# Side-chain replacements in a nanobody against a DUF4286 protein

The site on this DUF4286 domain-containing protein from Bacteroidota mixes charged side chains, nonpolar groups and exposed backbone across helices, a loop and a strand. A binder has to make up for the water it displaces from the polar groups while fitting closely against the rest.

Target sequence: MAKIVYNVTILIENDVREEWLNWMNEHHVPDVMATGCFTESKVMKVLVDDPQAIATTYACHYVANSMGDYQSYVDNHAEKLRKEAVDRYGNKMNAFRTLLEVVE

Starting nanobody: DVQLVESGGGLVQPGGSLRLSCAASGFTFSLAAMGWFRQAPGKEREFIGSISYDGGRTFYAVSEKGRFTISRDNSKNTLYLQMNSLRPEDTAVYYCAAYIRRGSVIERYWGQGTLVTVSS

Modelled complex:
Amino acid sequence: MAKIVYNVTILIENDVREEWLNWMNEHHVPDVMATGCFTESKVMKVLVDDPQAIATTYACHYVANSMGDYQSYVDNHAEKLRKEAVDRYGNKMNAFRTLLEVVE
Amino acid sequence: DVQLVESGGGLVQPGGSLRLSCAASGFTFSLAAMGWFRQAPGKEREFIGSISYDGGRTFYAVSEKGRFTISRDNSKNTLYLQMNSLRPEDTAVYYCAAYIRRGSVIERYWGQGTLVTVSS
């Protein structure tokens, strides 16, 4: 059974970046993990050579043991957790989501 | 080393109650989200519920609505599961889980399990 990586790419405006990253580490990522759907998470900064940028891009990976575990997250938890981020950061945050299968 | 030791399992009659405990050591308990899972014979391990590091938020599986309550005591490094109105289908090994941060990574760790048997 192939593992699934749920990748969230987040563009966050620089004026809230540090506060957002602290909230991600202390509250949001732990809450996503606490749903029981994922076995591991990792937050990474996307490296971009743009000194004019007003926002920073991060990639946040969540590993699920199966598509079924990922589907359970979507069915039972995703809407609420996504809404909490949108309610808190609004138009200063934009997110793009991709689904990856781990190849051996 | 991370240790999660569940206790409080045993034989209980249908309609009864049990309180499970999970004693934690080897990590900073007050910074980790914690959860309960169970595994019935011949079934996959299933999520019951979880609680945030400070106890401020809980998540419960839809199937466990209203019967189970998760709590934690950070001063004792202990996670609890209060189970009420137990039914024979609740018979399973119950596992504590910890979501422990190591740098930029959070990983799930398992306890040894405690057996709960609900039978007349």
């Amino acid at each position: 059974m192939a593992k699934i990586v749920y990748n969230v790419t987040i563009l966050i405006e620089n004026d809230v970046r540090e506060e957002w990253l602290n909230w991600m580490n202390e509250h949001h990522v732990p809450d996503v993990m606490a749903t029981g759907c994922f076995t591991e998470s990792k937050v990474m900064k996307v490296l971009v050579d743009d000194p004019q940028a007003i926002a920073t891009t991060y990639a946040c990976h969540y590993v699920a043991n199966s598509m079924g575990d990922y589907q359970s997250y979507v069915d039972n938890h995703a809407e609420k957790l996504r809404k909490e981020a949108v309610d808190r950061y609004g138009n200063k945050m934009n997110a793009f989501r991709t689904l990856l299968e781990v190849v051996e | 080393d991370v240790q999660l030791v569940e206790s409080g399992g045993g034989l209980v009659q249908p309609g009864g109650s049990l309180r499970l405990s999970c004693a934690a050591s080897g990590f900073t308990f007050s910074l980790a989200a914690m959860g309960w899972f169970r595994q019935a014979p011949g079934k996959e391990r299933e999520f019951i519920g979880s609680i945030s590091y400070d106890g401020g938020r809980t998540f419960y599986a839809v199937s466990e609505k209203g019967r189970f309550t998760i709590s934690r005591d950070n001063s004792k490094n202990t996670l609890y599961l209060q189970m009420n109105s137990l039914r024979p289908e609740d018979t399973a090994v119950y596992y504590c889980a910890a979501y422990i941060r190591r740098g930029s990574v959070i990983e799930r760790y398992w306890g040894q399990g405690t057996l709960v048997t609900v039978s007349s």

All structures and binding effects here are model predictions, and experiments might show otherwise. Residues are numbered sequentially along each chain, without an antibody numbering scheme. Every replacement is made in the nanobody and compared with the reference, the best design up to that point.

1. With glycine in place of Phe59, predicted binding is far worse. In the reference, this CDR2 ring rests against target Asp31, Ala34 and Thr35. The glycine variant cannot be placed reliably on the target. Removing the side chain probably costs that packing and may also loosen the backbone.

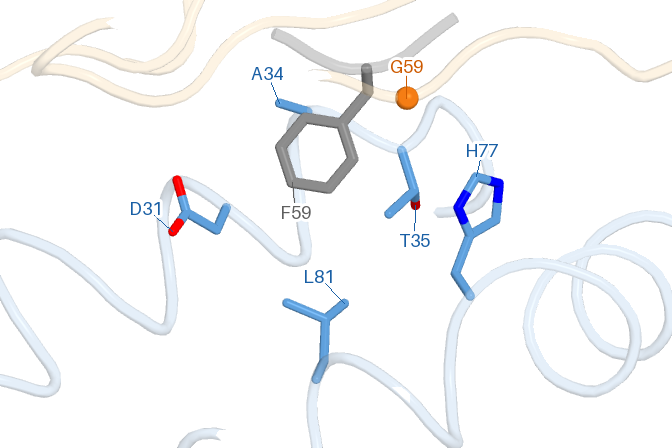
Glycine in place of Phe59, with the old side chain gray, the new residue orange, and target Asp31, Ala34, Thr35, His77 and Leu81 blue. The close-ups each come from a single predicted structure, whose polar contacts are dashed; the text counts only contacts that most of the models share.

2. Predicted affinity with arginine in place of Leu31 improves on the reference. The CDR1 leucine has no consistent contact, whereas arginine forms a salt bridge with target Glu26. A long, positive side chain appears to put an idle position to use. This design becomes the reference.

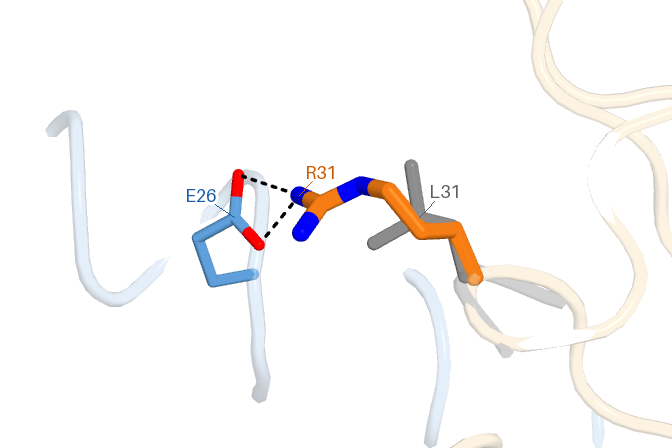
Arginine in place of Leu31, beside target Glu26.

3. If glutamine is put in place of Arg57, the target is expected to find the nanobody a far looser partner. The CDR2 arginine forms salt bridges with target Asp31 and Glu84, despite the nearby positive charge of target Lys80. Neutral glutamine cannot supply that pairing, which may explain why the variant has no dependable bound structure.

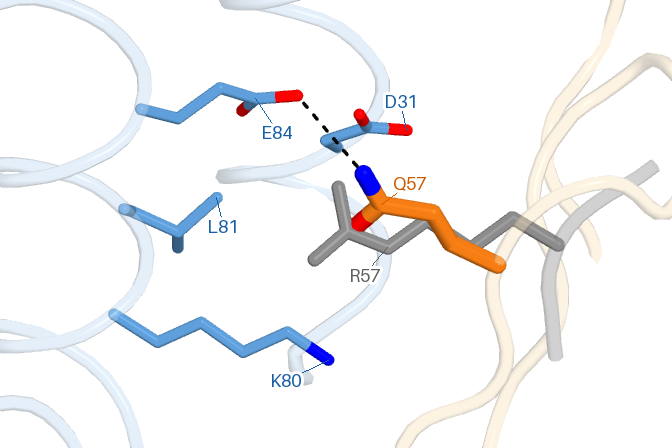
Glutamine in place of Arg57, with target Asp31, Lys80, Leu81 and Glu84.

4. The design with isoleucine in place of Phe59 is predicted to bind better than the reference. The ring touches target Asp31, Ala34 and Thr35, while isoleucine keeps only Thr35, so the contacts do not explain the gain. Together with the glycine result, this suggests that the position needs nonpolar bulk but not an aromatic ring. Ile59 is carried forward.

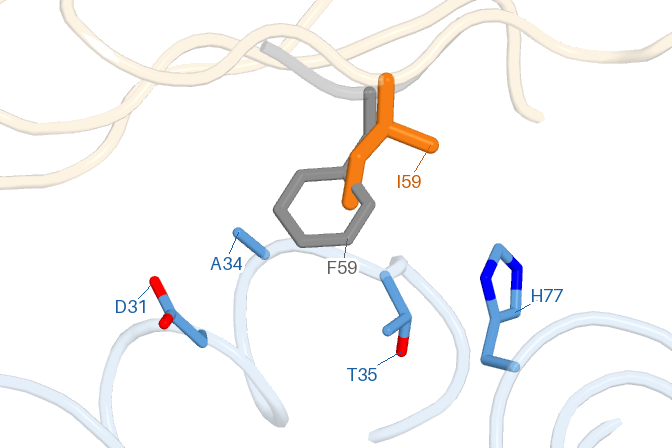
Isoleucine in place of Phe59, with target Asp31, Ala34, Thr35 and His77.

5. Asparagine in place of Arg108 is a large predicted setback. The CDR3 arginine hydrogen-bonds to the backbone of target Gly36, lies against target Thr39 and pairs with it backbone to backbone. No convincing complex emerges with asparagine, which could in principle keep the backbone pairing but is probably too short to do the rest.

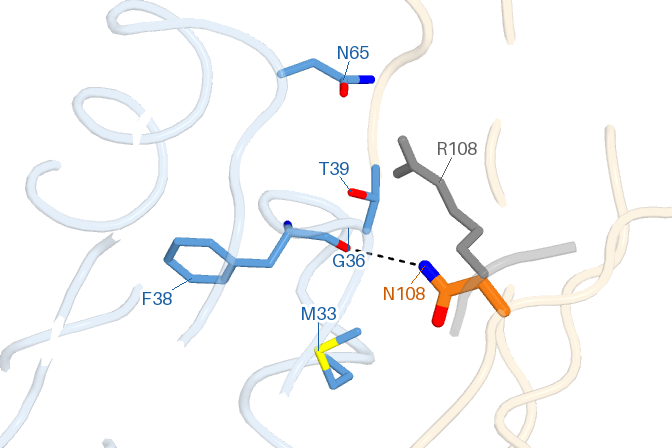
Asparagine in place of Arg108, with target Gly36, Phe38 and Thr39.

6. With threonine in place of Val105, modelled binding is essentially unaffected. The CDR3 valine sits against target Glu40 and Lys42, and threonine retains the Lys42 contact. Binder Glu107 also ceases to lie near the like charge of target Glu40. The similar branched shape may make the exchange tolerable, or small effects may cancel. Valine stays.

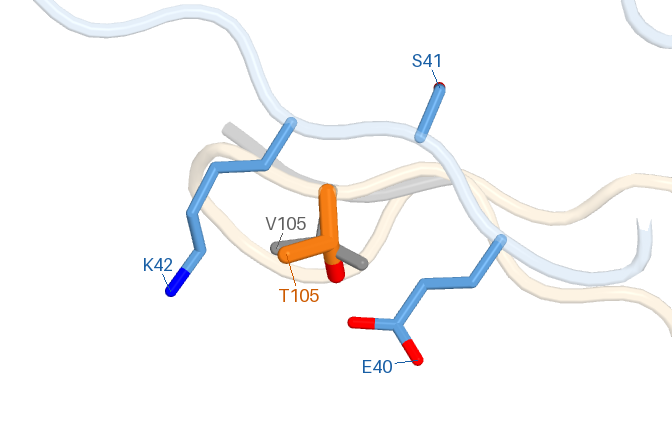
Threonine in place of Val105, with target Glu40, Ser41 and Lys42.

7. Predicted affinity with valine in place of Ser50 declines sharply from the reference. This CDR2 serine fits against target Ala34 and hydrogen-bonds to its backbone. With valine, the binding position becomes uncertain. The missing hydroxyl, the added bulk or both could be responsible.

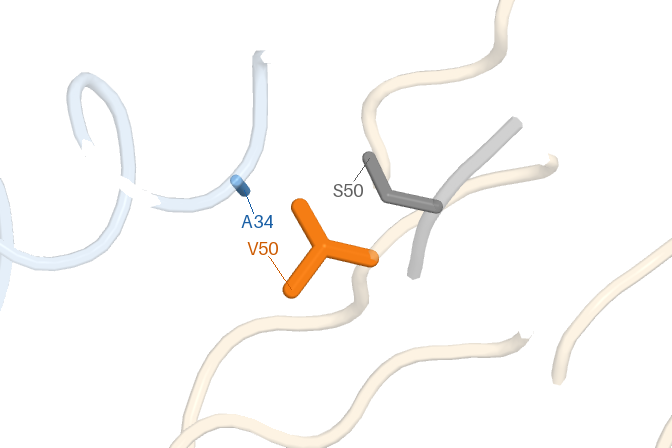
Valine in place of Ser50, beside target Ala34.

8. If aspartate is put in place of Arg57, the nanobody is predicted to be a far looser partner. Aspartate gains a salt bridge with target Lys80, but sets a negative charge beside target Asp31 and Glu84, the arginine's former partners. As the glutamine result also suggests, pairing with these acids seems to matter more than accommodating the lysine.

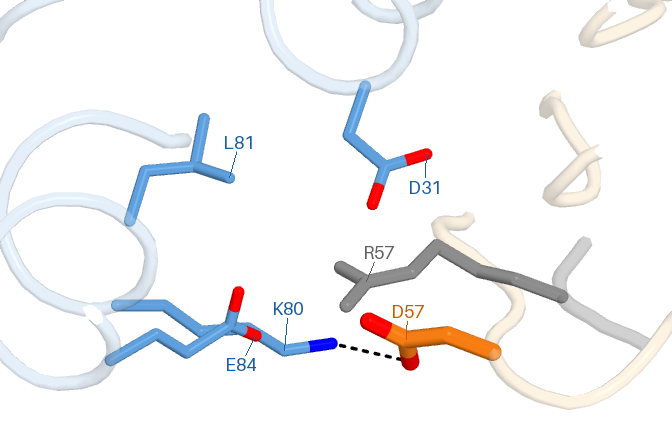
Aspartate in place of Arg57, with target Asp31, Lys80, Leu81 and Glu84.

9. The design with asparagine in place of Tyr99 is computed to bind far worse than the reference. The CDR3 tyrosine lies against target Met33, and the variant yields no trustworthy complex. Aromatic rings suit methionine's polarizable side chain, and a short amide probably cannot cover it as well.

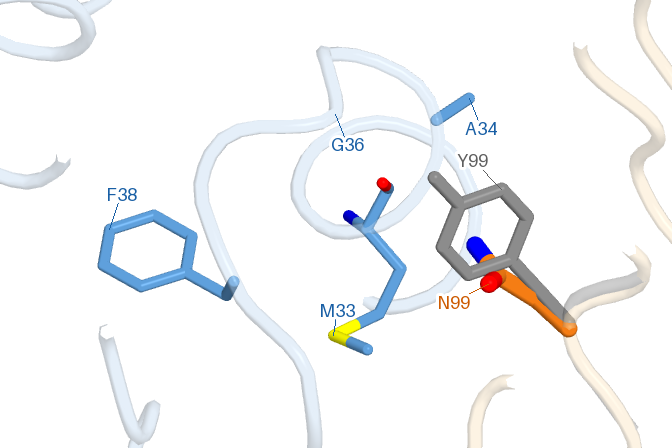
Asparagine in place of Tyr99, laid onto the earlier design's pose, with target Met33, Ala34, Gly36 and Phe38.

10. Tyrosine in place of Val105 is a predicted setback. It keeps the contact with target Lys42 and loses that with target Glu40. Threonine does the same without penalty, so the lost contact alone is an unlikely cause. The large ring may fit this strand less well than a compact, branched side chain.

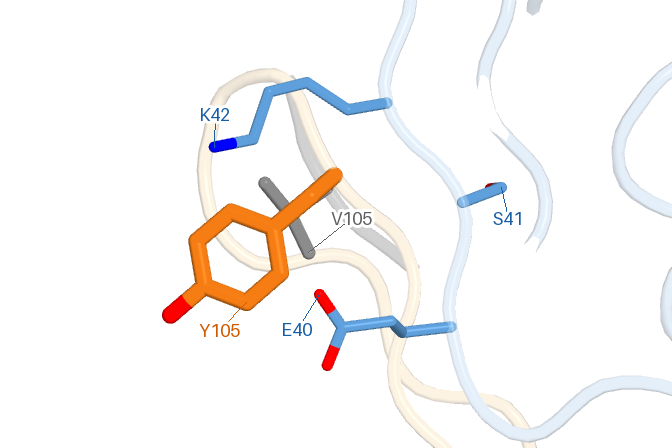
Tyrosine in place of Val105, with target Glu40, Ser41 and Lys42.

11. With lysine in place of Tyr53, predicted binding is better. The CDR2 tyrosine only grazes target Glu26 and His27. Lysine forms a salt bridge with that glutamate and a hydrogen bond to its backbone, apparently a useful addition even with binder Arg31 already present. Lys53 joins the reference.

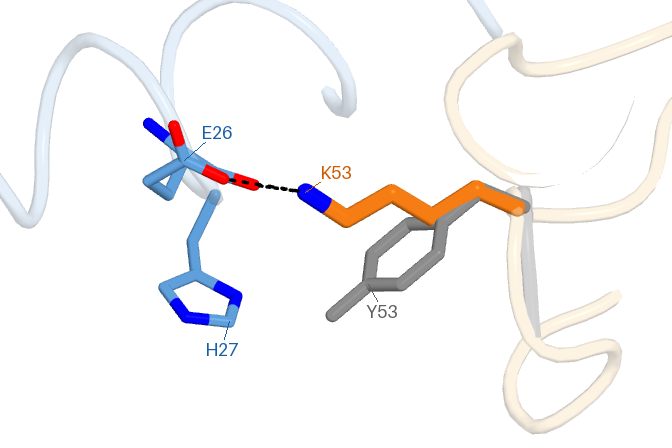
Lysine in place of Tyr53, with target Glu26 and His27.

12. Computed affinity with tryptophan in place of Arg108 falls far below the reference. The arginine's contacts with target Gly36 and Thr39 give way to a complex too uncertain to interpret. Since both a small amide and a large ring fare badly, the position likely depends on arginine's particular reach, flexibility and hydrogen-bond donors.

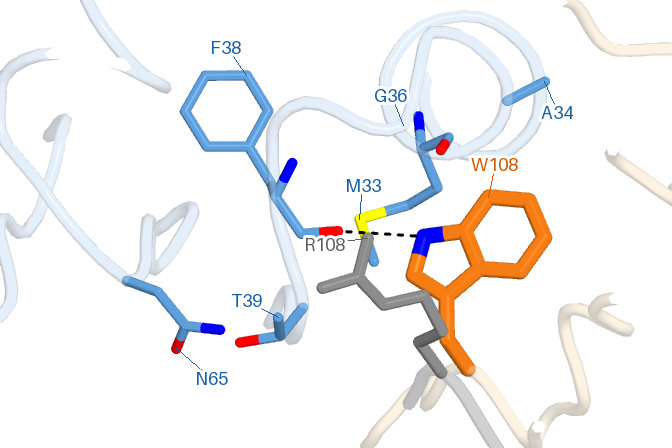
Tryptophan in place of Arg108, with target Gly36, Phe38 and Thr39.

13. If arginine is put in place of Ser104, the target is expected to find the nanobody a looser partner. Either residue at this CDR3 position merely brushes target Ser41, Lys42 and Val43, so the contacts leave the decline unexplained. The added charge finds no acidic partner, and serine stays.

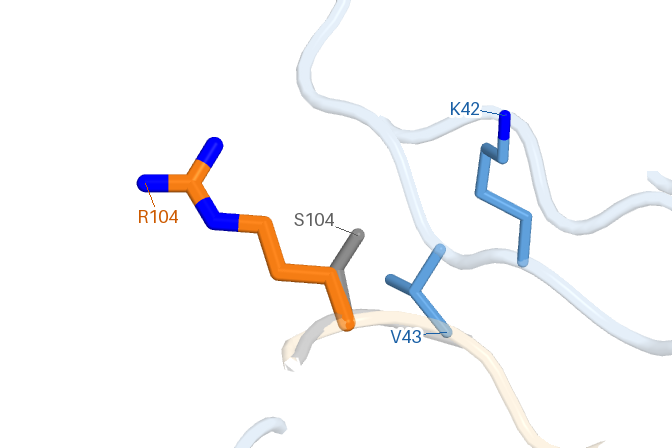
Arginine in place of Ser104, with target Lys42 and Val43.

14. Asparagine in place of Tyr99, now compared with the reference that carries Lys53, is again predicted to bind far worse. The ring that covers target Met33 is gone, and the nanobody has no well-defined placement. The added bonds to target Glu26 apparently cannot compensate.

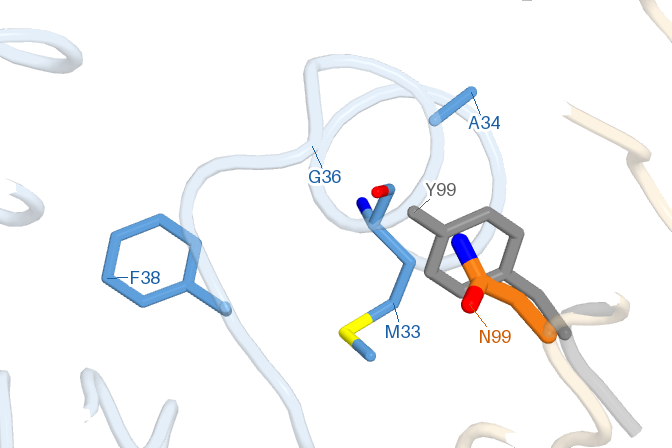
Asparagine in place of Tyr99, overlaid on the earlier design's pose, with target Met33, Ala34, Gly36 and Phe38.

15. Arginine in place of Glu107 is a predicted improvement. The CDR3 glutamate holds a negative charge near target Glu40, whereas arginine lies against that residue and forms a salt bridge with it. Turning repulsion into attraction is the likely source of the gain. This design becomes the reference.

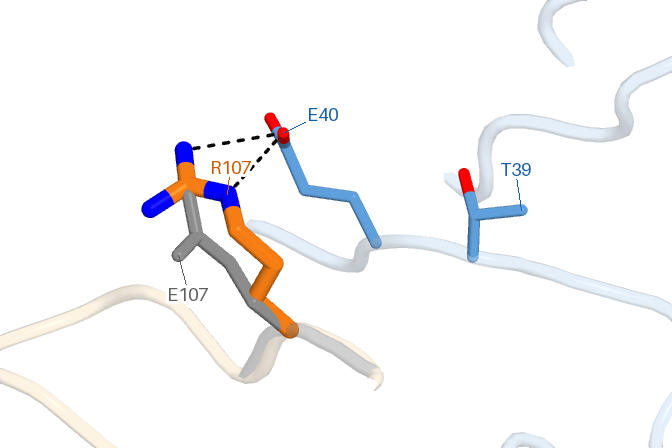
Arginine in place of Glu107, with target Thr39 and Glu40.

16. With histidine in place of Tyr99, modelled binding is far worse. Tyrosine's contact with target Met33 is again at stake, and the variant has no reliable bound arrangement. Histidine is aromatic but smaller and more polar, so, like asparagine, it probably offers too little nonpolar surface.

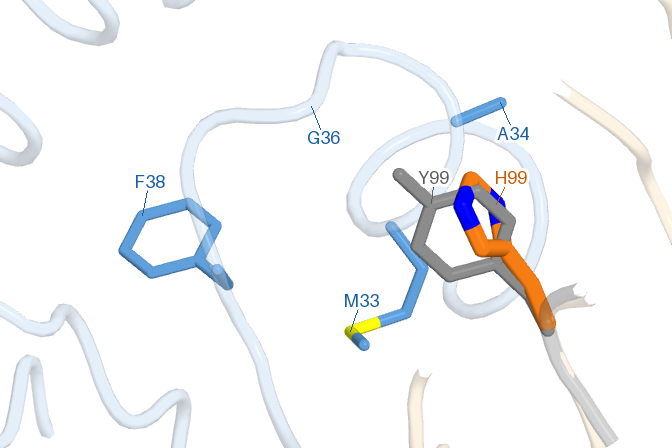
Histidine in place of Tyr99, laid onto the earlier design's pose, with target Met33, Ala34, Gly36 and Phe38.

The best overall is design 15, which carries Arg31, Lys53, Ile59 and Arg107. It is predicted to bind far better than the starting nanobody, and its interface is modelled with confidence.

Final sequence: DVQLVESGGGLVQPGGSLRLSCAASGFTFSRAAMGWFRQAPGKEREFIGSISKDGGRTIYAVSEKGRFTISRDNSKNTLYLQMNSLRPEDTAVYYCAAYIRRGSVIRRYWGQGTLVTVSS

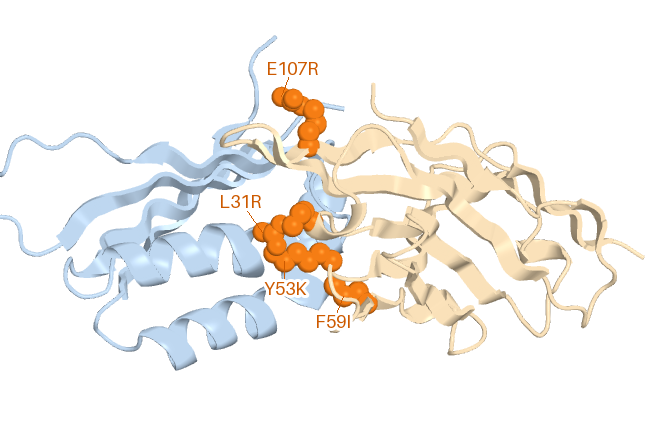
The whole final complex, with the target pale blue, the binder pale orange and the side chains that differ from the start as orange spheres.

The predictions favor positive side chains placed where the target offers an acid. Binder Arg31 and Lys53 meet target Glu26, binder Arg57 meets target Asp31 and Glu84, and binder Arg107 meets target Glu40.

They also favor close packing over the target's stretch from Met33 to Gly36. The binder supplies a large ring at 99 for Met33, a small hydrogen-bonding serine at 50 for Ala34, and a nonpolar side chain at 59, best isoleucine among those tried, for Thr35. Arginine is preferred at binder position 108, against target Gly36 and Thr39, and compact valine or threonine serves at 105. Other contacts are present but untested: framework Phe37 and Phe47 rest on target Gly36, and binder Arg101 and Ile106 hydrogen-bond to the backbones of target Asn25 and Ser41, respectively.

In the binder, the predictions argue against a neutral or acidic residue at 57, an acid at 107, glycine at 59, smaller polar residues at 99, valine at 50, tyrosine at 105, and giving up Arg108. They also disfavor arginine at 104, where the extra positive charge has no acid to meet.